The target is S-adenosylmethionine tRNA ribosyltransferase from Rhodobacterales, possibly a single domain of it.

Target sequence: MTGDAEIARVLRNLAKERGAERSFCPSEAARSLAADWRPLMPEVRRIAREIGLVATQRGQEVDPVSARGPLRLRLPPGD

Starting nanobody, numbered sequentially along the chain: QVQLQESGGGLVQAGGSLRLSCAASGQTSSLYRMGWFRQAPGKEREFVALIVWGLGSTYYADSVQGRFTISRDNAETTVYLQMNSLKPEDTAVYYCAAVVLGPGPSARVEDYWGQGTQVTVSS

A model of the two together, with the target as the first chain:
């Protein structure tokens, strides 16, 4: 079972590797946690919000939990 | 709607300390992040520090890491920026900023800004 702490660790590591100037898709975190990764996507988005990552769609910051469709994550600050 | 009020700016000698405060009022139940940006004359506004309202994670610009500390008081919806070991390069107008989760179908967040408080560090 994938827990919140493990999801947060993976998200922080990805964000750190990319630095503030690059973004990543939440699915990158989910795929590193499980082969059957799609069911993890809601939890990945929830934890991304809990740790304060910047989520964007079409250049606009969105709530990573309530936003519909693909989004990108990165280290804060957004803008 | 959220209103932000900064306080605590002033003149200080290099090596000194100041503590900034930013009080948020209004509809703060969906507060996501609060933090500080600064703008020196002739320069672009730059990030200083922020704190995430959820887990309380903090993030700092490299230029202030180890010298500045952001903290919060949940009861009063207030953030603080403790600025130690101040340098003339820290001279700027410091702006409090807040990001609030939006309720609409677009899910876009809302940004709010204070009026700014001047920090001047003399050599």
């Amino acid at each position: 079972m994938t827990g919140d702490a493990e999801i947060a660790r993976v998200l922080r590591n990805l964000a750190k590797e990319r630095g503030a100037e690059r973004s990543f898709c939440p699915s990158e975190a989910a795929r590193s946690l499980a082969a059957d990764w799609r069911p993890l996507m809601p939890e990945v988005r929830r934890i991304a919000r809990e740790i304060g990552l910047v989520a964007t769609q079409r250049g606009q910051e969105v709530d990573p939990v309530s936003a519909r469709g693909p989004l990108r994550l990165r280290l804060p600050p957004g803008d | 709607q959220v209103q932000l009020q900064e306080s605590g700016g002033g003149l200080v000698q290099a090596g000194g300390s100041l503590r900034l405060s930013c009080a948020a009022s209004g509809q703060t139940s969906s507060l996501y992040r609060m933090g500080w940006f600064r703008q020196a004359p002739g320069k672009e506004r730059e990030f200083v520090a922020l704190i995430v309202w959820g887990l309380g994670s903090t993030y700092y610009a490299d230029s202030v890491q180890g010298r500045f500390t952001i903290s919060r008081d949940n009861a009063e919806t207030t953030v603080y920026l403790q600025m130690n070991s101040l340098k003339p390069e820290d001279t700027a107008v410091y702006y409090c900023a807040a990001v609030v989760l939006g309720p609409g179908p677009s899910a876009r967040v809302e940004d709010y800004w204070g009026q700014g408080t001047q920090v001047t560090v003399s050599s």

All structures and binding outcomes here come from prediction, and none has been measured.

The first variant carries D111K, in the binder's CDR3, and is predicted to boost binding over the starting design. The original aspartate places a negative charge close to target E61, whereas the lysine forms a salt bridge with it. Exchanging a repulsion for an attraction is the likely source of the gain. This variant becomes the reference, the best design so far, on which further substitutions are made and against which they are judged.

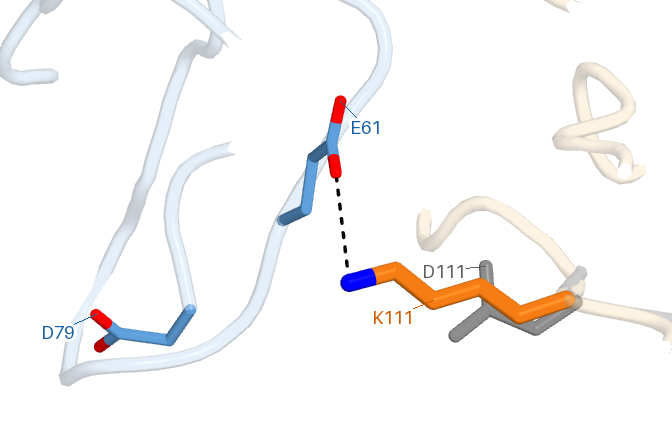
D111K is shown with target E61 and D79, with the old side chain in gray, the new one in orange and target residues in blue. Each close-up shows one of several predicted models, with close polar atoms joined by dashes; only those that persist from model to model count as bonds in the text.

L101H, also in CDR3, is predicted to diminish binding. Histidine lies against target R49 and D63, as leucine does, but elsewhere binder R33 loses its contact and backbone hydrogen bond with target G52, and binder Y59 leaves target L75. A flat, polar ring may fit here less well than leucine and unsettle the surrounding interface. L101 stays.

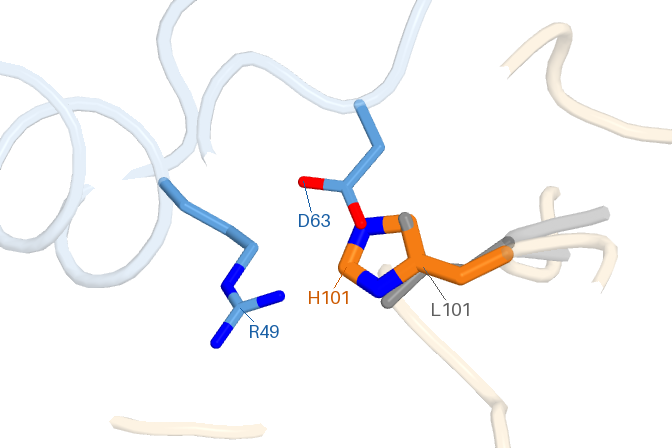
L101H is shown with target R49 and D63.

Combining Y59I in CDR2 with A107V in CDR3 is predicted to diminish binding sharply. Binder Y59 donates a hydrogen bond to the backbone of target I51 and rests against target L75 and P76. Isoleucine, which has no hydroxyl, touches only target G52 and P76. Valine keeps the contacts of binder A107, a backbone hydrogen bond with target D63 and packing against S66 and A67, and adds target V62. Some new contacts appear elsewhere, but binder Y32 and R33 lose their hydrogen bonds to the backbone of target L53 and G52. The lost hydrogen bonds are a plausible cause, although the two substitutions cannot be separated. Neither is kept.

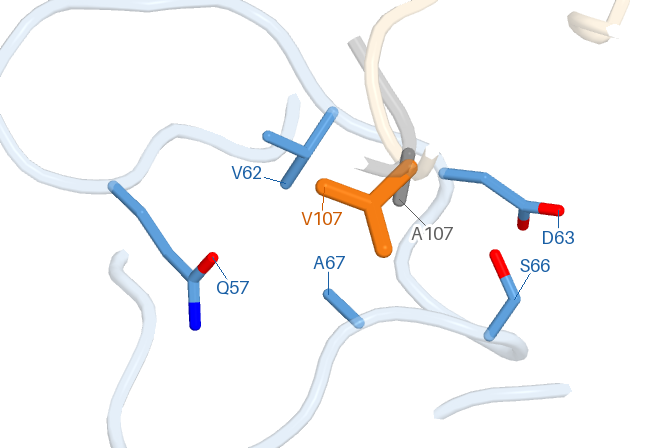
A107V is shown with target Q57, V62, D63, S66 and A67.

The next variant pairs R33D in CDR1 with Y59R, and predicted binding is greatly diminished. The complex cannot be modelled with confidence, so no contacts can be assigned to the new residues. In the reference, binder R33 forms a salt bridge with target E61 and a hydrogen bond to the backbone of target G52. Aspartate would bring like charges together, while arginine at 59 would put a charge beside largely nonpolar target residues. Either could be damaging, and the reference stands.

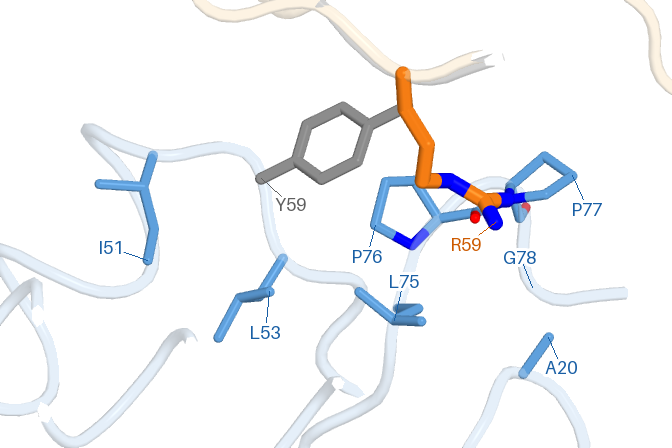
Y59R is shown with the variant laid onto the earlier design's pose, near target I51, L53, L75, P76 and P77.

V99I lengthens a CDR3 side chain by one carbon and is predicted to diminish binding. Valine and isoleucine both merely graze target E61, so the contacts offer no explanation. V99 is retained.

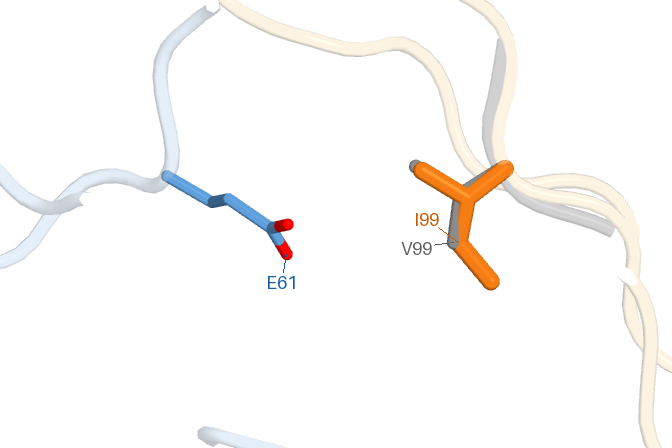
V99I is shown with target E61.

With Y32R in CDR1 and K111R together, the prediction is for steeply diminished binding. Binder Y32 lies against target R49 and G52 and hydrogen-bonds to the backbone of target R49 and L53. Arginine keeps only the contact with R49, where it brings two positive charges together. Binder R33 also comes away from target G52, and binder Y59 from target L75. Because arginine at 111 preserves the salt bridge with target E61, position 32 is the likelier culprit, though it is not tested alone. Both substitutions are discarded.

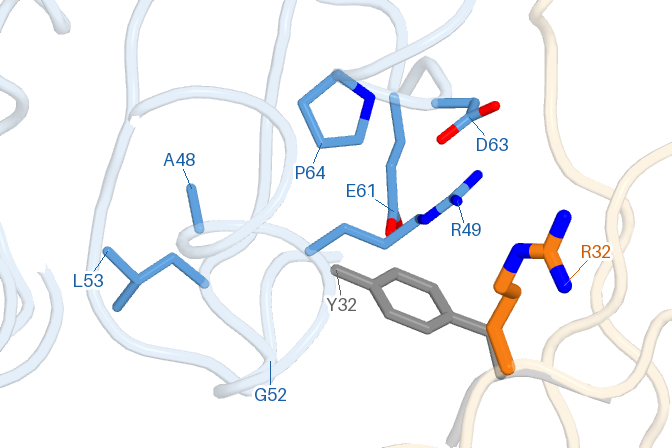
Y32R is shown with target R49, G52, L53, D63 and their neighbors.

L50Y in CDR2 and L101F are jointly predicted to diminish binding. Each ring meets the same partners as the leucine it replaces: target P76 and P77 for position 50, and target R49 and D63 for position 101. Binder R33, however, again loses its hold on target G52. The added bulk finds no new partner and may displace neighboring residues. Both leucines remain.

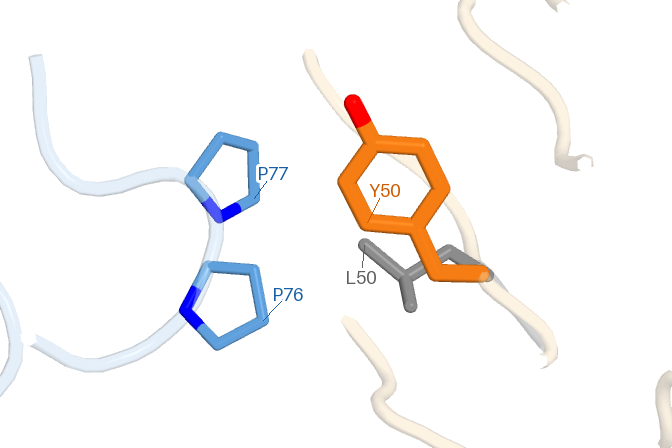
L50Y is shown with target P76 and P77.

S57Y in CDR2, with S106G in CDR3, leaves predicted binding about the same. Serine 57 only brushes target R12 and I51, while the larger tyrosine settles against both. Position 106 stays peripheral, skimming target V62 and, as glycine, target Q57 too. Added contact thus brings no net gain in this pair, and the reference is unchanged.

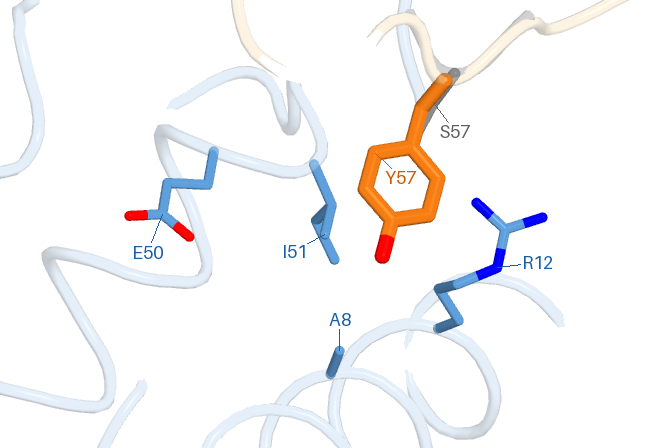
S57Y is shown with target A8, R12, E50 and I51.

L101A is predicted to diminish binding. Alanine is too short to do more than graze target R49 and D63. Binder Y32 also loses its hydrogen bond to target R49 and its contact with target G52, and binder R33 loses its hydrogen bond to G52. Taken with the histidine and phenylalanine variants, this suggests that leucine has the size and shape to fill its site while leaving CDR1 properly seated. It is kept.

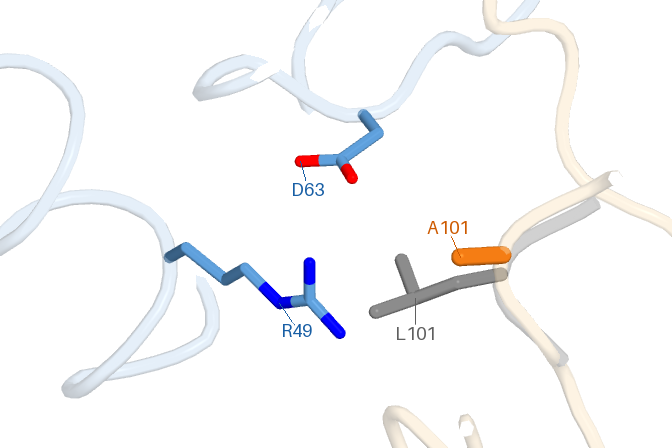
L101A is shown with target R49 and D63.

A variant bearing Y32E and A107M is predicted to diminish binding severely. Glutamate might seem a natural partner for target R49, yet it scarcely reaches that residue and reproduces none of the tyrosine's packing or hydrogen bonds. Methionine keeps the backbone hydrogen bond with target D63 and the contact with A67 but loses S66, and binder R33 parts from target G52. Both charges tried at 32 accompany large losses, which hints that the site prefers a ring, although each came with a second substitution. The pair is dropped.

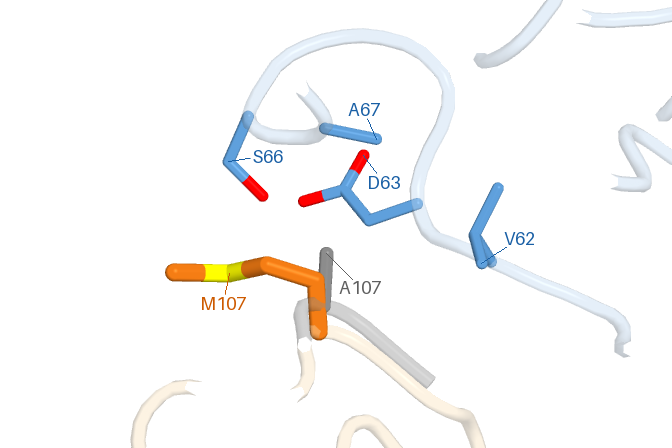
A107M is shown with target V62, D63, S66 and A67.

Introducing L55G in CDR2 along with A107G makes little difference to predicted binding. Glycine at 55 gives up most of the leucine's contact with target E50. Glycine at 107 loses the packing against target S66 and A67 but keeps the hydrogen bond with target D63, which needs only the backbone. These two side chains appear to contribute little in the reference, which stays as it is.

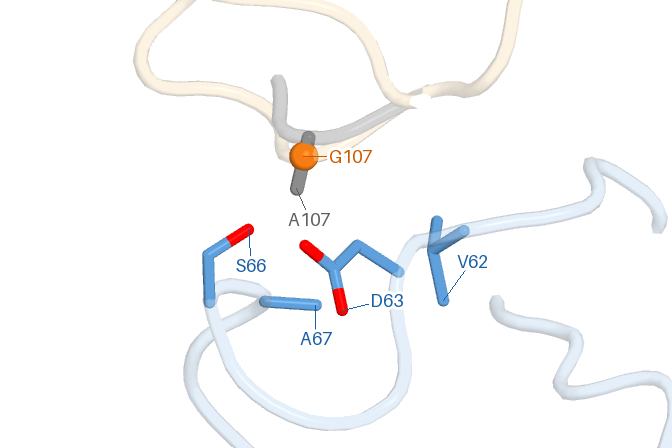
A107G is shown with target V62, D63, S66 and A67.

V99Y is predicted to leave binding essentially unchanged. The tyrosine makes only glancing contact with target E61 and P77, while binder K111 loses its salt bridge with E61 and binder Y32 its hydrogen bond to target R49. The contacts explain neither why these losses are tolerated nor why tyrosine fares better here than isoleucine. The substitution is not adopted.

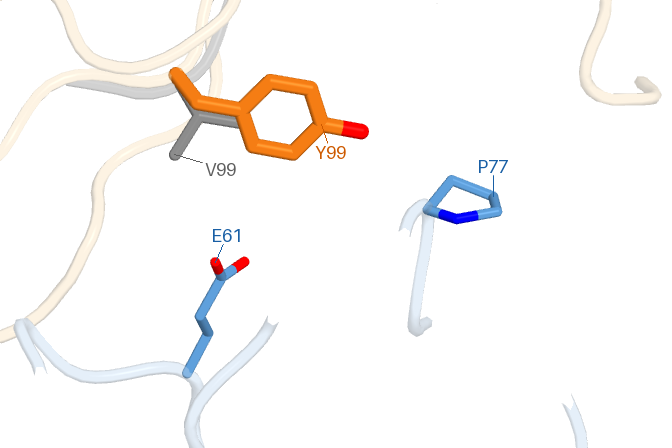
V99Y is shown with target E61 and P77.

Y32F and L55F together are predicted to boost binding. Phenylalanine at 32 still lies against target R49 and G52, though without a hydroxyl it forms neither of the tyrosine's hydrogen bonds. At 55, where leucine touches only target E50, phenylalanine spreads across I47, E50 and I51 of the target helix, and its backbone hydrogen-bonds with E50. Covering this nonpolar patch is a plausible source of the gain, but neither substitution is isolated. The result does suggest that the ring at 32 matters more than its hydroxyl. Both are carried forward with K111 in the new reference.

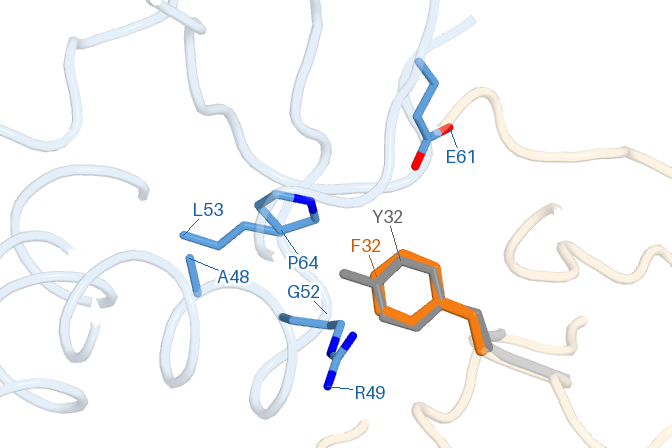
Y32F is shown with target R49, G52, L53 and their neighbors.

On this reference, Y59H is predicted to diminish binding greatly. Histidine keeps the contact with target P76 but not the hydrogen bond to the backbone of target I51, probably because it is shorter. Binder R33 also loses target G52, and framework residue F37 of the binder loses target P77. In contrast to position 32, a ring alone is not enough. This single substitution agrees with the isoleucine and arginine variants in suggesting that tyrosine anchors this part of the interface, and Y59 stays.

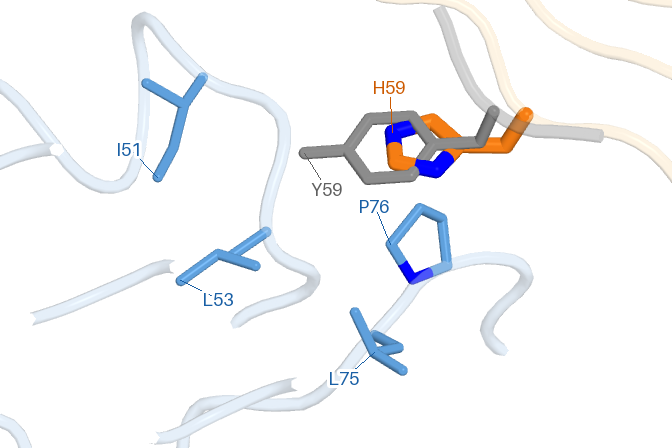
Y59H is shown with target I51, L53, L75 and P76.

Predicted binding is heavily diminished by G54A in CDR2 combined with R108S in CDR3. Binder G54 lightly touches target E50, whereas alanine makes no consistent contact. Serine loses the arginine's packing against target Q60 and only skims target E61 and V62. In addition, binder F55 loses target I47 and its backbone hydrogen bond with E50, and binder R33 no longer rests against target G52. Glycine may permit a loop shape that positions F55, but the loss of R108 could matter as much. Neither change is kept.

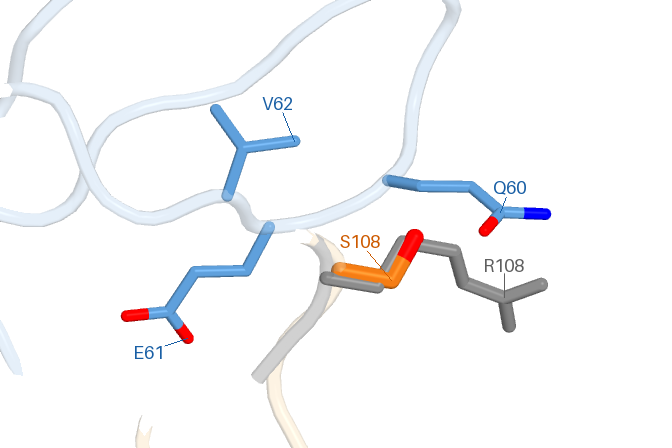
R108S is shown with target Q60, E61 and V62.

The CDR3 pair A107G and V109N has no clear effect on predicted binding. Asparagine retains the valine's backbone hydrogen bond with target E61 and its packing against E61 and V62, and adds hydrogen bonds to E61 and to the backbone of target V62 and D63. Glycine at 107, meanwhile, loses its hold on target D63, S66 and A67. Binder R33 leaves target G52, and the salt bridge from binder K111 disappears. Gains and losses seem to cancel, and the reference holds.

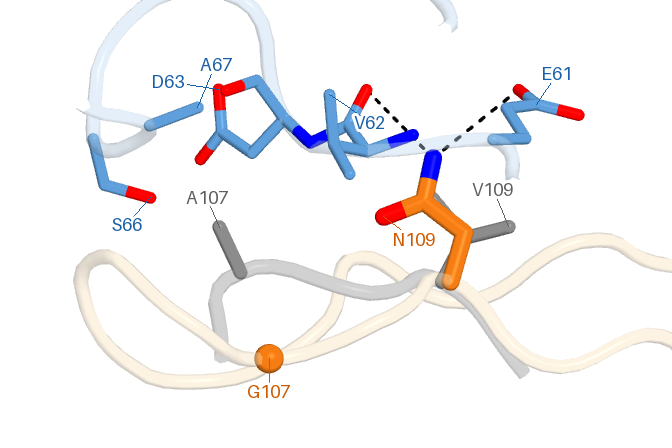
V109N and A107G are shown with target E61, V62, D63, S66 and A67.

V109N alone likewise leaves predicted binding about level. The asparagine forms the same new hydrogen bonds, and binder P105 gains contact with target R68. Yet binder A107, though unaltered, loses target D63, S66 and A67. Asparagine therefore appears to rearrange how CDR3 meets the target, trading one set of contacts for another. V109 remains.

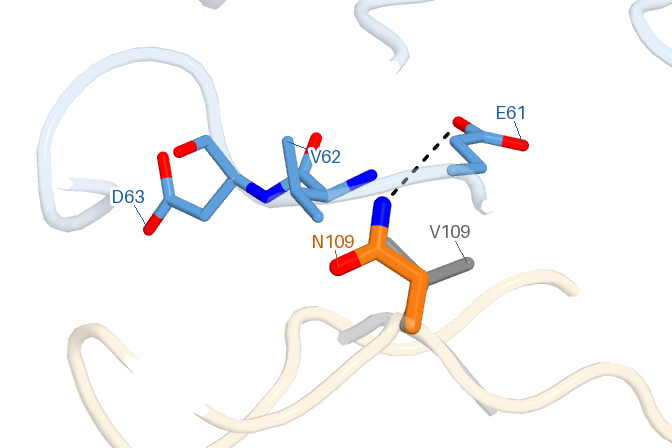
V109N is shown with target E61, V62 and D63.

S57G is predicted to diminish binding. In the current reference, binder S57 hydrogen-bonds to target R12, and glycine makes no lasting contact. Binder F32 gains target D63, but both it and binder R33 lose target G52. Since tyrosine was tolerated here in an earlier pair, the position may simply need a side chain that reaches R12, or one that keeps CDR2 less flexible than glycine does. S57 is retained.

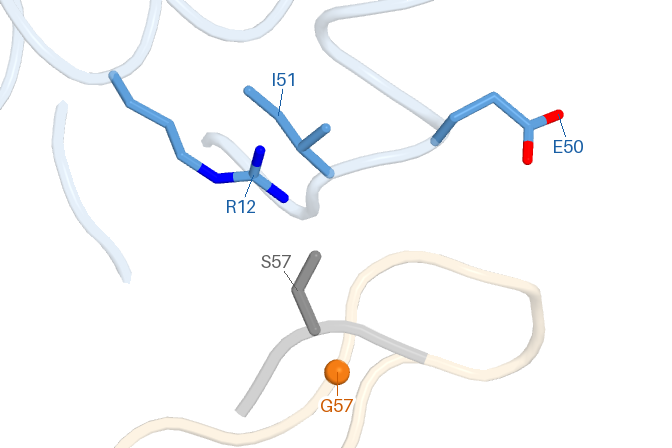
S57G is shown with target R12, E50 and I51.

The best design overall carries Y32F, L55F and D111K. It is predicted to boost binding greatly over the start, and its interface is modelled with confidence.

Final sequence: QVQLQESGGGLVQAGGSLRLSCAASGQTSSLFRMGWFRQAPGKEREFVALIVWGFGSTYYADSVQGRFTISRDNAETTVYLQMNSLKPEDTAVYYCAAVVLGPGPSARVEKYWGQGTQVTVSS

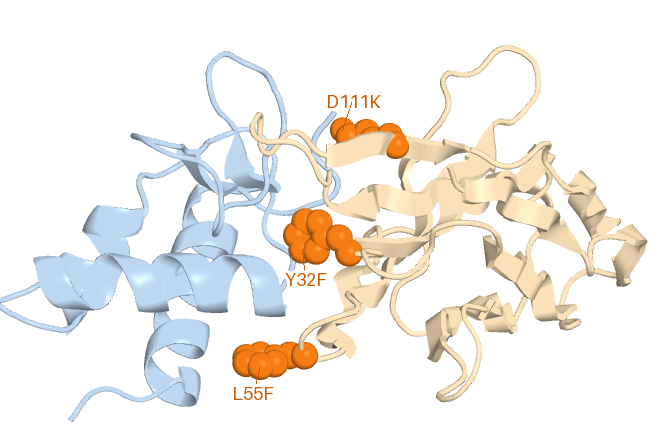
The whole final complex is shown with the target in pale blue, the binder in pale orange and the side chains that differ from the start as orange spheres.

The predictions favor a binder that covers the target's helix and loop from I47 to G52 with aromatic residues and meets target E61 with positive charge. In the binder, that means phenylalanine at 32 and 55, tyrosine at 59 to reach the backbone of target I51, and R33 and K111 beside E61. Leucine suits position 101, against target R49 and D63, while binder F37, F47 and L50 provide a nonpolar surface for target P76 and P77. CDR3 binds the backbone of target E61 and D63 through V109 and a small residue at 107. Binder S57 is worth keeping, as are G54 and R108, which were changed only together.

The predictions disfavor negative charge near target E61, replacement of binder Y59 or L101 and, on the evidence of paired substitutions, charge at 32 or bulk at 107. Many of the poorer variants also loosen binder R33 from target G52, so new contacts are best sought where they leave the existing ones intact.